Replacements in a minibinder against a formylmethanofuran dehydrogenase subunit E domain-containing protein

Target, from unclassified Candidatus Bathyarchaeota: MAVNEPHHADGKIDKTRSRSVLPRLSSSISKSLIDKAVRFHGHLGPFLILGLKAGMFANKVLGKSHFDTKVTVETEPFPPCSCIVDGVQITTGCTMGKRNIELKNGDSLTVTFRKNNHELKLSLKTDILKQLMKIPSKEESKKAALNLVDAPVTDLFDIEAPRNA

Starting binder: SDDLSDDDKRRIEALVAEFLAANEELIRKASNEVSARAIVVALKEFLAENGVSRSHYRHVKEVLRERIDNEALYRELVRLLDE

Modelled complex:
Amino acid sequence: MAVNEPHHADGKIDKTRSRSVLPRLSSSISKSLIDKAVRFHGHLGPFLILGLKAGMFANKVLGKSHFDTKVTVETEPFPPCSCIVDGVQITTGCTMGKRNIELKNGDSLTVTFRKNNHELKLSLKTDILKQLMKIPSKEESKKAALNLVDAPVTDLFDIEAPRNA
Amino acid sequence: SDDLSDDDKRRIEALVAEFLAANEELIRKASNEVSARAIVVALKEFLAENGVSRSHYRHVKEVLRERIDNEALYRELVRLLDE
């Protein structure tokens, strides 16, 4: 039986975390990045956090380059879903002003990153999208956003990396 | 390594198996460095959130050896894990 504390040595996963000098391999987005995103976006919501996570993941997979990467977001082009654009912009440096990110109408939520001849596509799991769209209040929306911060990308998105020409 | 408790080894094996099952299509279709890097970045993130760090990667690689049939993919995943 694993010890139920946030850290532990002898079968305790948290002990290995507490011994890390830096959480360099952590999937968690930093508090400073979240604060920056909220200052830009205006509030803390789950689609903002999804955008941060998607962009950070793409940066790690494709290498960050705000001049060589293009992004297509396909989702309902209105809040709350469209808020994902702000999170992607902040993390990738792809911006509407540079015209290297675009928002297209779609029935679900997908973010497609293209760099050189490579493509990375993240599709939000349908059950998660449905749950997020049912959130009835600002307080529950903030709680949902905070719960997404530490969630692995594969818990949230289906990942495809098809070959391009 | 051999220093991990049996409970730790079993937990890591279960986590890797869970990851592979949840990402079966990505792994099956992996055909290039980008797809391999997506798998490794996702795996590292999943493991870290579940308390498995780089110090455990020797055992993670052993589990991948047992569960990944595609030799070329396995070797690329190991190479990327060591980065």
């Amino acid at each position: 039986m694993a010890v139920n504390e946030p850290h532990h040595a002898d079968g305790k996963i948290d002990k290995t975390r507490s011994r890390s000098v830096l959480p360099r391999l952590s999937s968690s987005i930093s508090k400073s990045l979240i604060d920056k995103a909220v200052r830009f976006h205006g509030h803390l919501g789950p689609f903002l956090i999804l955008g941060l996570k998607a962009g950070m993941f793409a940066n790690k997979v494709l290498g960050k380059s705000h001049f060589d990467t293009k992004v297509t977001v396909e989702t309902e082009p209105f809040p709350p879903c469209s808020c994902i654009v702000d999170g992607v912009q902040i993390t990738t440096g792809c911006t509407m002003g540079k015209r290297n990110i675009e928002l297209k109408n779609g029935d679900s939520l997908t973010v497609t990153f293209r760099k050189n001849n490579h493509e990375l596509k993240l599709s939000l799991k349908t059950d998660i999208l449905k749950q997020l769209m049912k959130i009835p209040s600002k307080e529950e929306s903030k709680k949902a956003a905070l719960n997404l911060v530490d969630a692995p990308v594969t818990d949230l998105f289906d990942i495809e990396a098809p070959r391009n020409a | 390594s051999d220093d991990l408790s049996d409970d730790d080894k079993r937990r890591i094996e279960a986590l890797v198996a869970e990851f592979l099952a949840a990402n079966e299509e990505l792994i099956r279709k992996a055909s290039n460095e980008v797809s391999a890097r997506a798998i490794v970045v996702a795996l590292k993130e999943f493991l870290a959130e579940n308390g498995v760090s780089r110090s455990h990667y020797r055992h993670v690689k052993e589990v991948l050896r047992e569960r990944i049939d595609n030799e070329a993919l396995y070797r690329e995943l190991v190479r990327l894990l060591d980065e």

Every structure and effect reported here was computed, not measured.

The first variant was V34H/A38V/F46Y/A48G. In the binder's second helix, V34 had packed against target L62 and H118, A38 against V61 and F46 against P152, while A48 grazed L25. It ranked higher and became the working design. In a shifted pose, H34 hydrogen-bonded to the target's E119 backbone, and V38 reached target F57, V61, L120 and A161. Fuller packing on this hydrophobic patch and the new bond may both have helped.

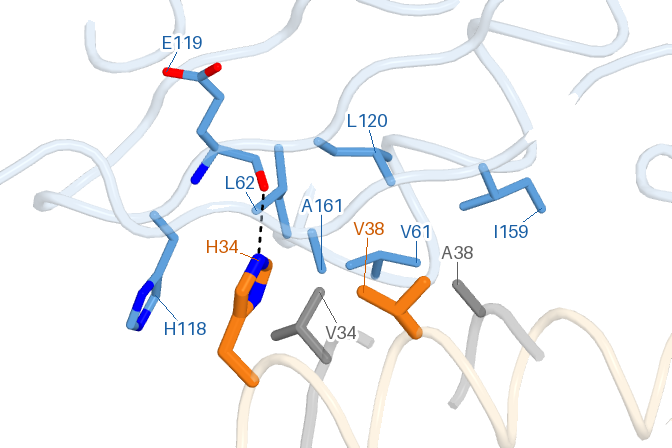
V34H and A38V near target V61, H118, E119 and L120, with old side chains gray, new ones orange and target residues blue. These views use one predicted model apiece and draw its polar contacts as dashes; some don't hold up in repeat predictions, and the text doesn't count them.

A42W/E45L changed the middle of that helix. A42 had rested on target F57, while E45 formed a salt bridge with target K53 and a hydrogen bond to the V153 backbone. The variant was predicted to bind far worse. The binder sat differently, with W42 against target I159 through P162 and L45 against L25 and F57. Tryptophan was probably too bulky, and leucine could make neither polar contact.

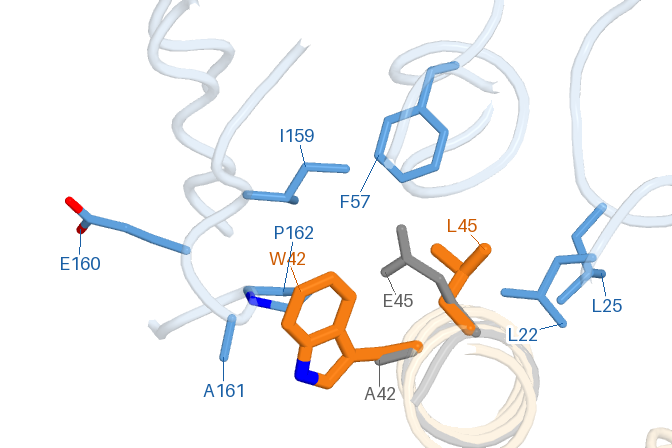
A42W and E45L near target L25, F57 and I159, with the old binder laid onto the new pose.

In V41T/Y46R, the old valine had touched target F57, K60 and V61, and the tyrosine P152. This was a poorer predicted binder. T41 kept the same neighbours, and R46 added bonds to target T154 and D155, but binder E49 lost its hydrogen bond to the target's S28 backbone. Putting a hydroxyl against a largely nonpolar surface may have cost more than the arginine gained.

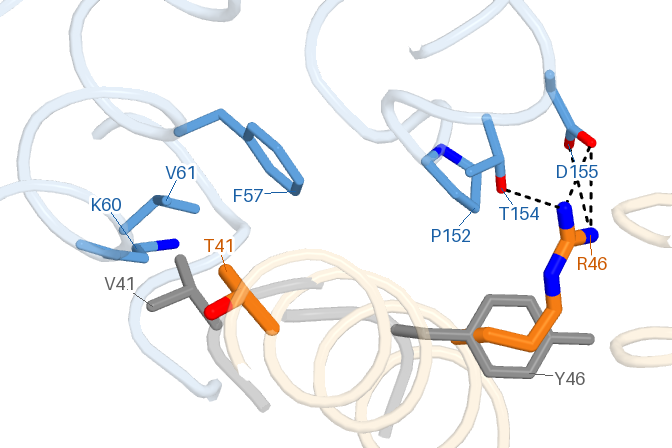
V41T and Y46R beside target F57, V61, P152 and D155.

R11A/H34V removed a first-helix arginine that brushed target R17 and L22, along with the histidine bonded to target E119. It ranked much lower. V34 still touched target H118, but the backbone bond was gone, and binder L26 and V38 lost target I159 and L120, respectively. The histidine may have anchored this end of the interface, though it was not tested alone.

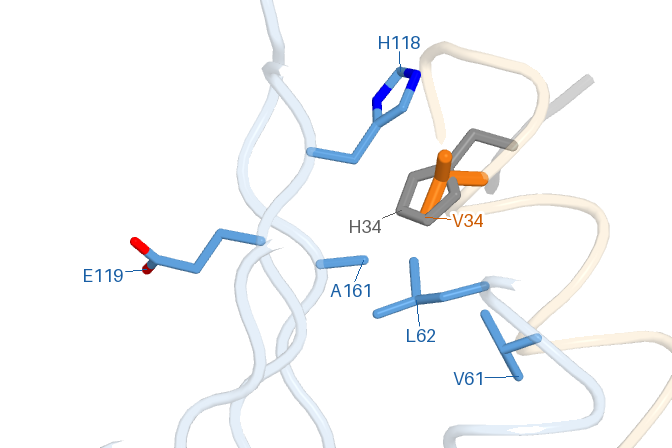
H34V beside target H118 and E119.

L4S/A42G replaced a loop leucine that grazed target L22 and the alanine on target F57. Predicted binding was essentially unchanged, and the working design stayed. G42 only skimmed F57, while a shift in pose brought binder F19 against target T154. Position 42 apparently tolerated a smaller residue.

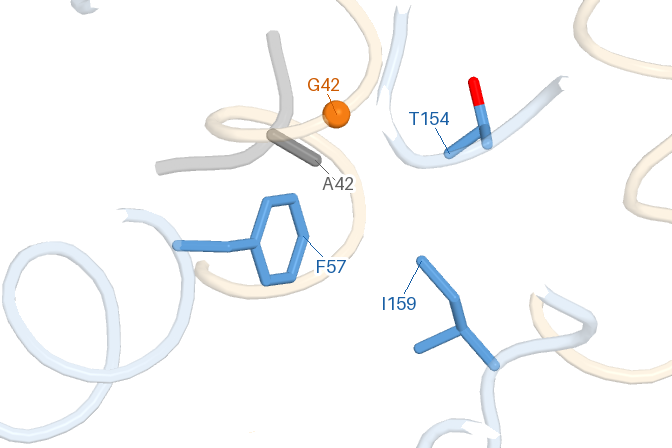
A42G near target F57, T154 and I159.

Next came Y46W/E49D. Binder Y46 had lain on target P152; E49, despite sitting near the like-charged target D150, had paired with R24 and hydrogen-bonded to S27 and S28. The variant was predicted to bind worse. Both new residues touched P152, but the polar contacts at 49 vanished as the pose moved, as did the E45 salt bridge to target K53. Aspartate may have been too short to reach the target loop.

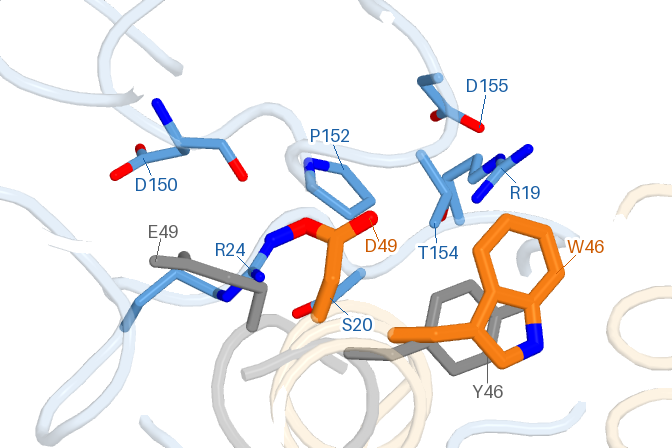
Y46W and E49D near target R24, D150 and P152.

R11I/F19L altered two first-helix residues with only glancing contacts, R11 to target R17 and L22, and F19 to target T154. It was a far poorer predicted binder. No reliable pose emerged, which such light contacts did not explain.

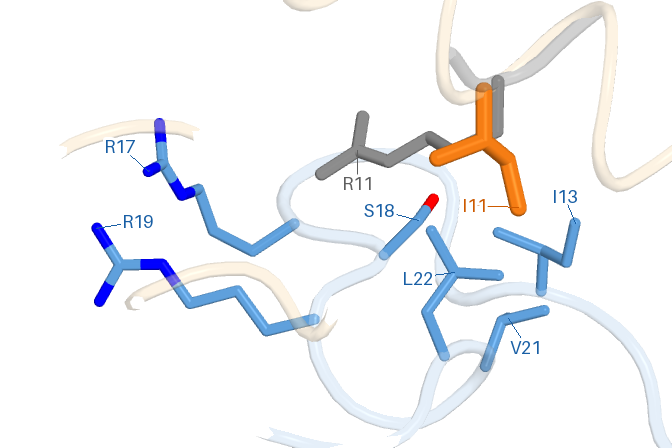
R11I near target R17 and L22, with the variant laid onto the earlier design's pose.

R11S/V41I/G51F/H56L followed. Binder V41 had packed on target F57, K60 and V61, whereas R11, G51 and H56 only brushed the target's R17 to R24 stretch. The variant ranked about level and was not kept. I41 held the valine's contacts and F51 settled on target L22, but in the shifted pose E45 lost target K53 and E49 lost the S28 backbone. Isoleucine, branched and nonpolar like valine, seemed acceptable at 41.

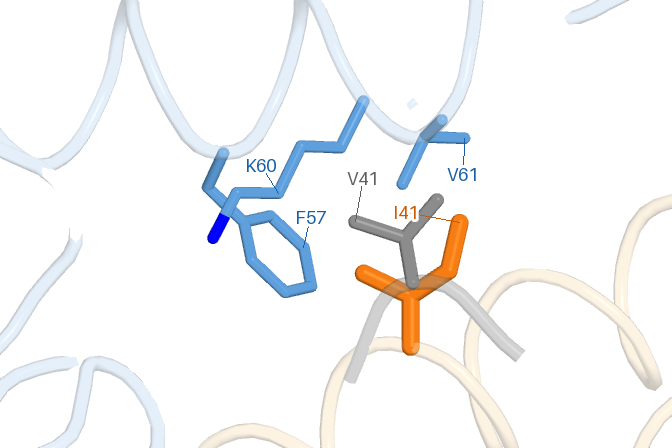
V41I against target F57, K60 and V61.

In the first helix, D8V/L26K replaced an aspartate lying on target L22 and a leucine lying on target I159. Predicted binding was much worse. V8 packed on target V21 and L22, while K26 traded side-chain packing for a hydrogen bond to the I159 backbone. That bond was probably a poor substitute for hydrophobic contact.

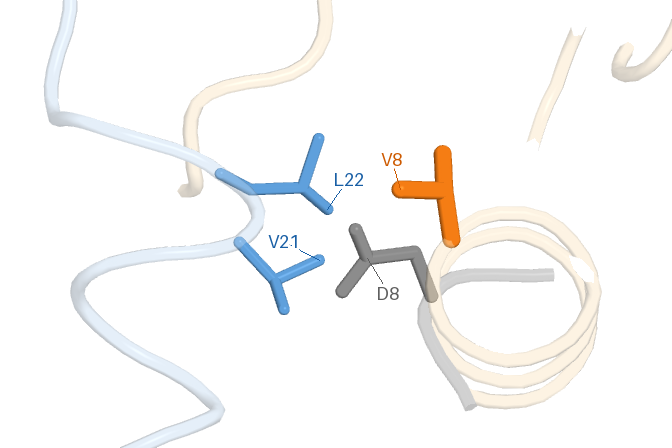
D8V beside target V21 and L22.

S5T/I12L/L26R/E49Y combined binder S5, which had no lasting contact, and I12, which grazed target L22, with L26 on target I159 and E49 on the R24 to S28 loop. It ranked far lower. Like lysine, R26 bonded to the I159 backbone instead of packing. Y49 lay on target D150 and P152 without the glutamate's polar bonds, and binder V38 and Y46 lost packing. The replacements at 26 and 49 were both plausible causes.

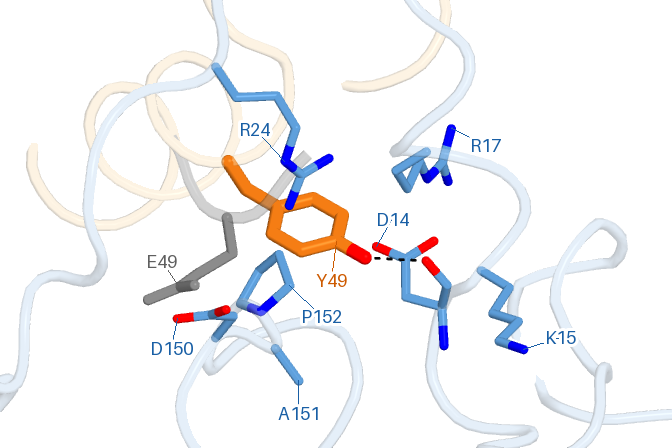
E49Y near target R24, D150 and P152.

A42M/N50E replaced the alanine on target F57 and an asparagine skimming target P152. The result was a much poorer predicted binder. M42 reached target F57, T154 and I159, but binder L26 lost I159, V38 lost F57, and E45 lost its salt bridge. As with tryptophan, a large residue at 42 probably crowded its neighbours off the target.

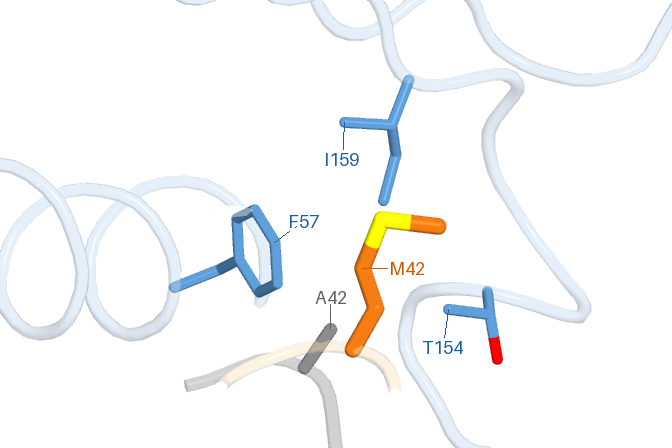
A42M among target F57, T154 and I159.

D8E/F19M changed the binder aspartate on target L22 and the phenylalanine grazing target T154. This variant was predicted to bind better and became the working design. Neither new residue touched the target steadily. However, binder N23 gained a hydrogen bond to T154, Y46 packed against that same threonine, and L26 extended to target E160. The benefit seemed indirect, perhaps from the helices seating more snugly.

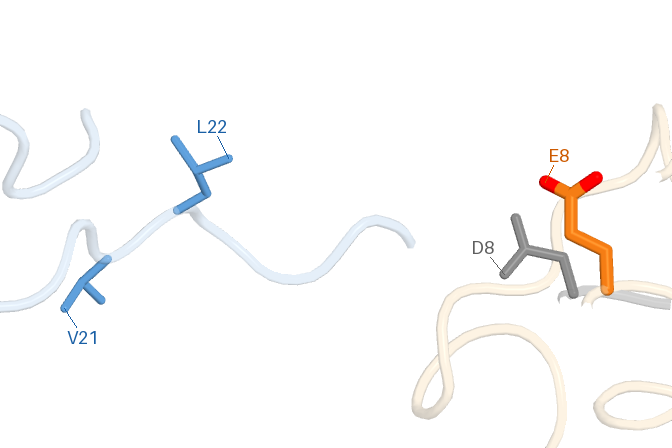
D8E near target V21 and L22.

L26M/V38P/A42S/E45N involved binder L26 on target I159 through A161, V38 and A42 on the F57 patch, and E45 bonded to K53 and V153. It ranked far below the working design. There was no dependable pose to inspect. Proline may have disrupted the second helix, though any of the replacements could have contributed.

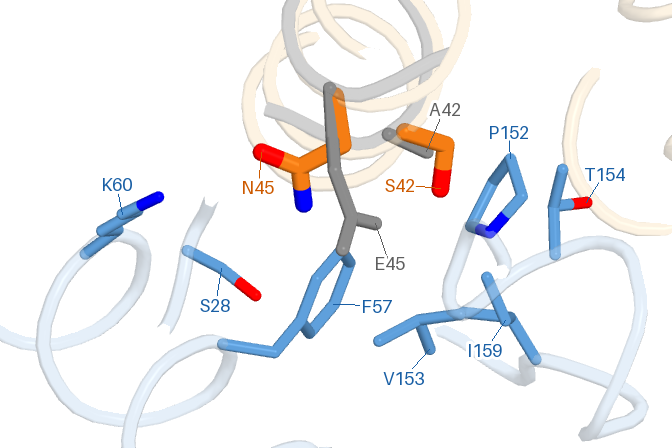
A42S and E45N near target F57 and V153, with the variant laid onto the earlier design's pose.

In L26Y/R37V/V41L/N50Y, binder L26 had covered target I159, R37 and V41 had shared target V61, and N50 had grazed P152. The variant was predicted to bind far worse. Its placement was also uncertain. Reshaping several packing residues at once may have spoiled the fit, but no single cause could be identified.

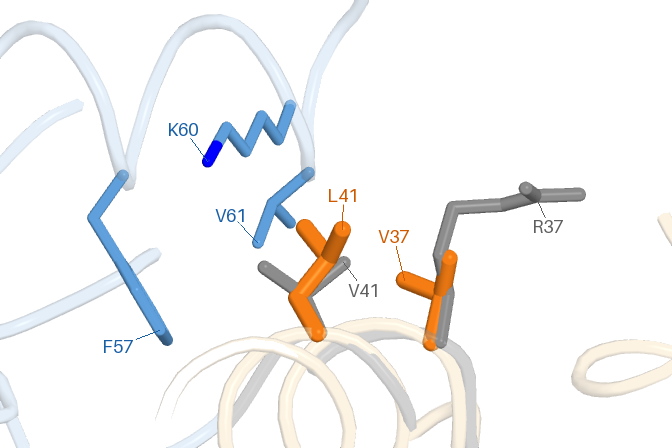
R37V and V41L near target F57, K60 and V61, with the variant laid onto the earlier design's pose.

V16T/S35A replaced a binder valine with no steady target contact and a serine that just reached target A161. It proved a far poorer predicted binder. No trustworthy pose was found, and the old contacts offered no explanation.

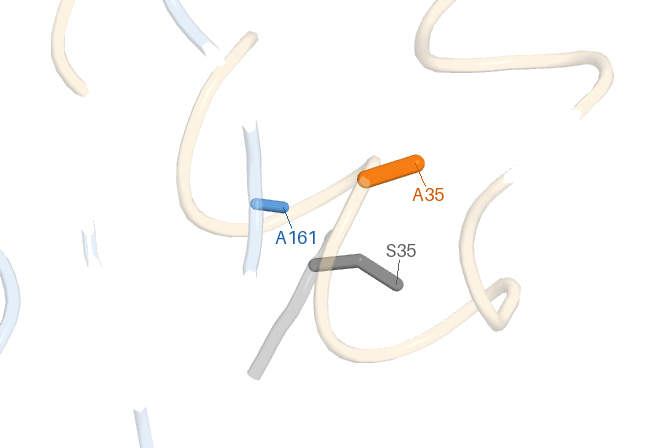
S35A near target A161, with the variant laid onto the earlier design's pose.

M19F/E45D restored the phenylalanine at 19, where methionine had no steady contact, and shortened the glutamate bonded to target K53 and V153. Its rank hardly changed, and it was not kept. In a shifted pose, D45 retained the V153 backbone bond while binder E49 took over K53. Binder N23 lost its hydrogen bond to target T154. The swap of salt-bridge partners may have cushioned the shorter acid.

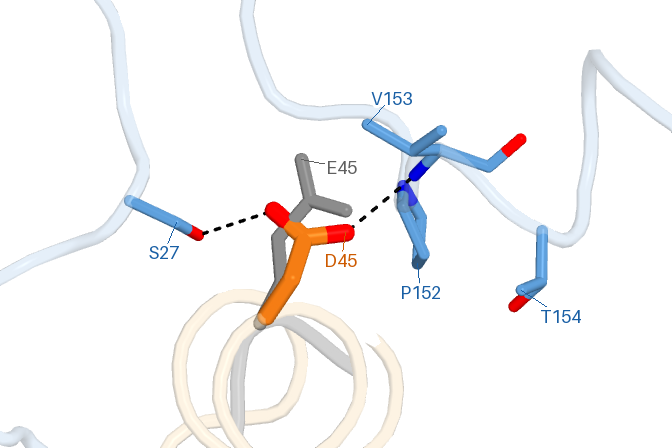
E45D near target P152 and V153, with the old binder laid onto the new pose.

The best design overall carried D8E/F19M/V34H/A38V/F46Y/A48G. It ranked above the start and had a confidently predicted interface.

Final binder: SDDLSDDEKRRIEALVAEMLAANEELIRKASNEHSARVIVVALKEYLGENGVSRSHYRHVKEVLRERIDNEALYRELVRLLDE

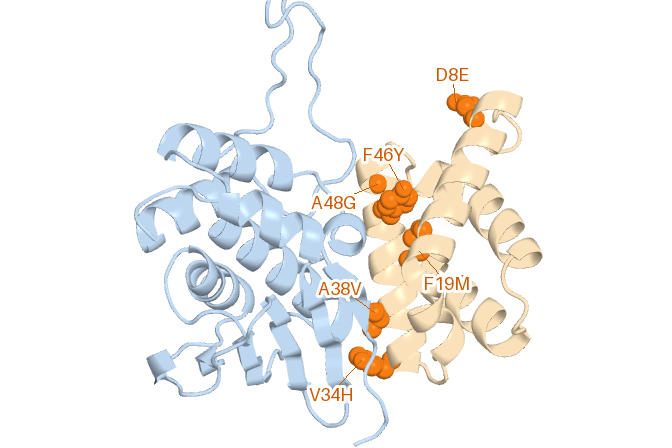
The final complex, with the target pale blue, the binder pale orange and side chains that differ from the start as orange spheres.

Because replacements always came in groups, preferences at single positions remained inferences. The predictions favored a second helix laid across the target's F57 and V61 patch, with valine at binder 38, valine or isoleucine at 41, alanine or glycine at 42, and R37 alongside on V61. At one end they favored binder H34 bonded to the target's E119 backbone. At the other they favored an acid at binder 45 bonded to the V153 backbone, with Y46 and E49 on target P152. From the first helix, the best design placed L26 on target I159 and N23 in a hydrogen bond with target T154. The predictions went against variants with bulk at 42, a positive charge at 26, threonine at 41, proline at 38, a lost acid at 45, or aspartate or tyrosine at 49, even when those variants made new contacts.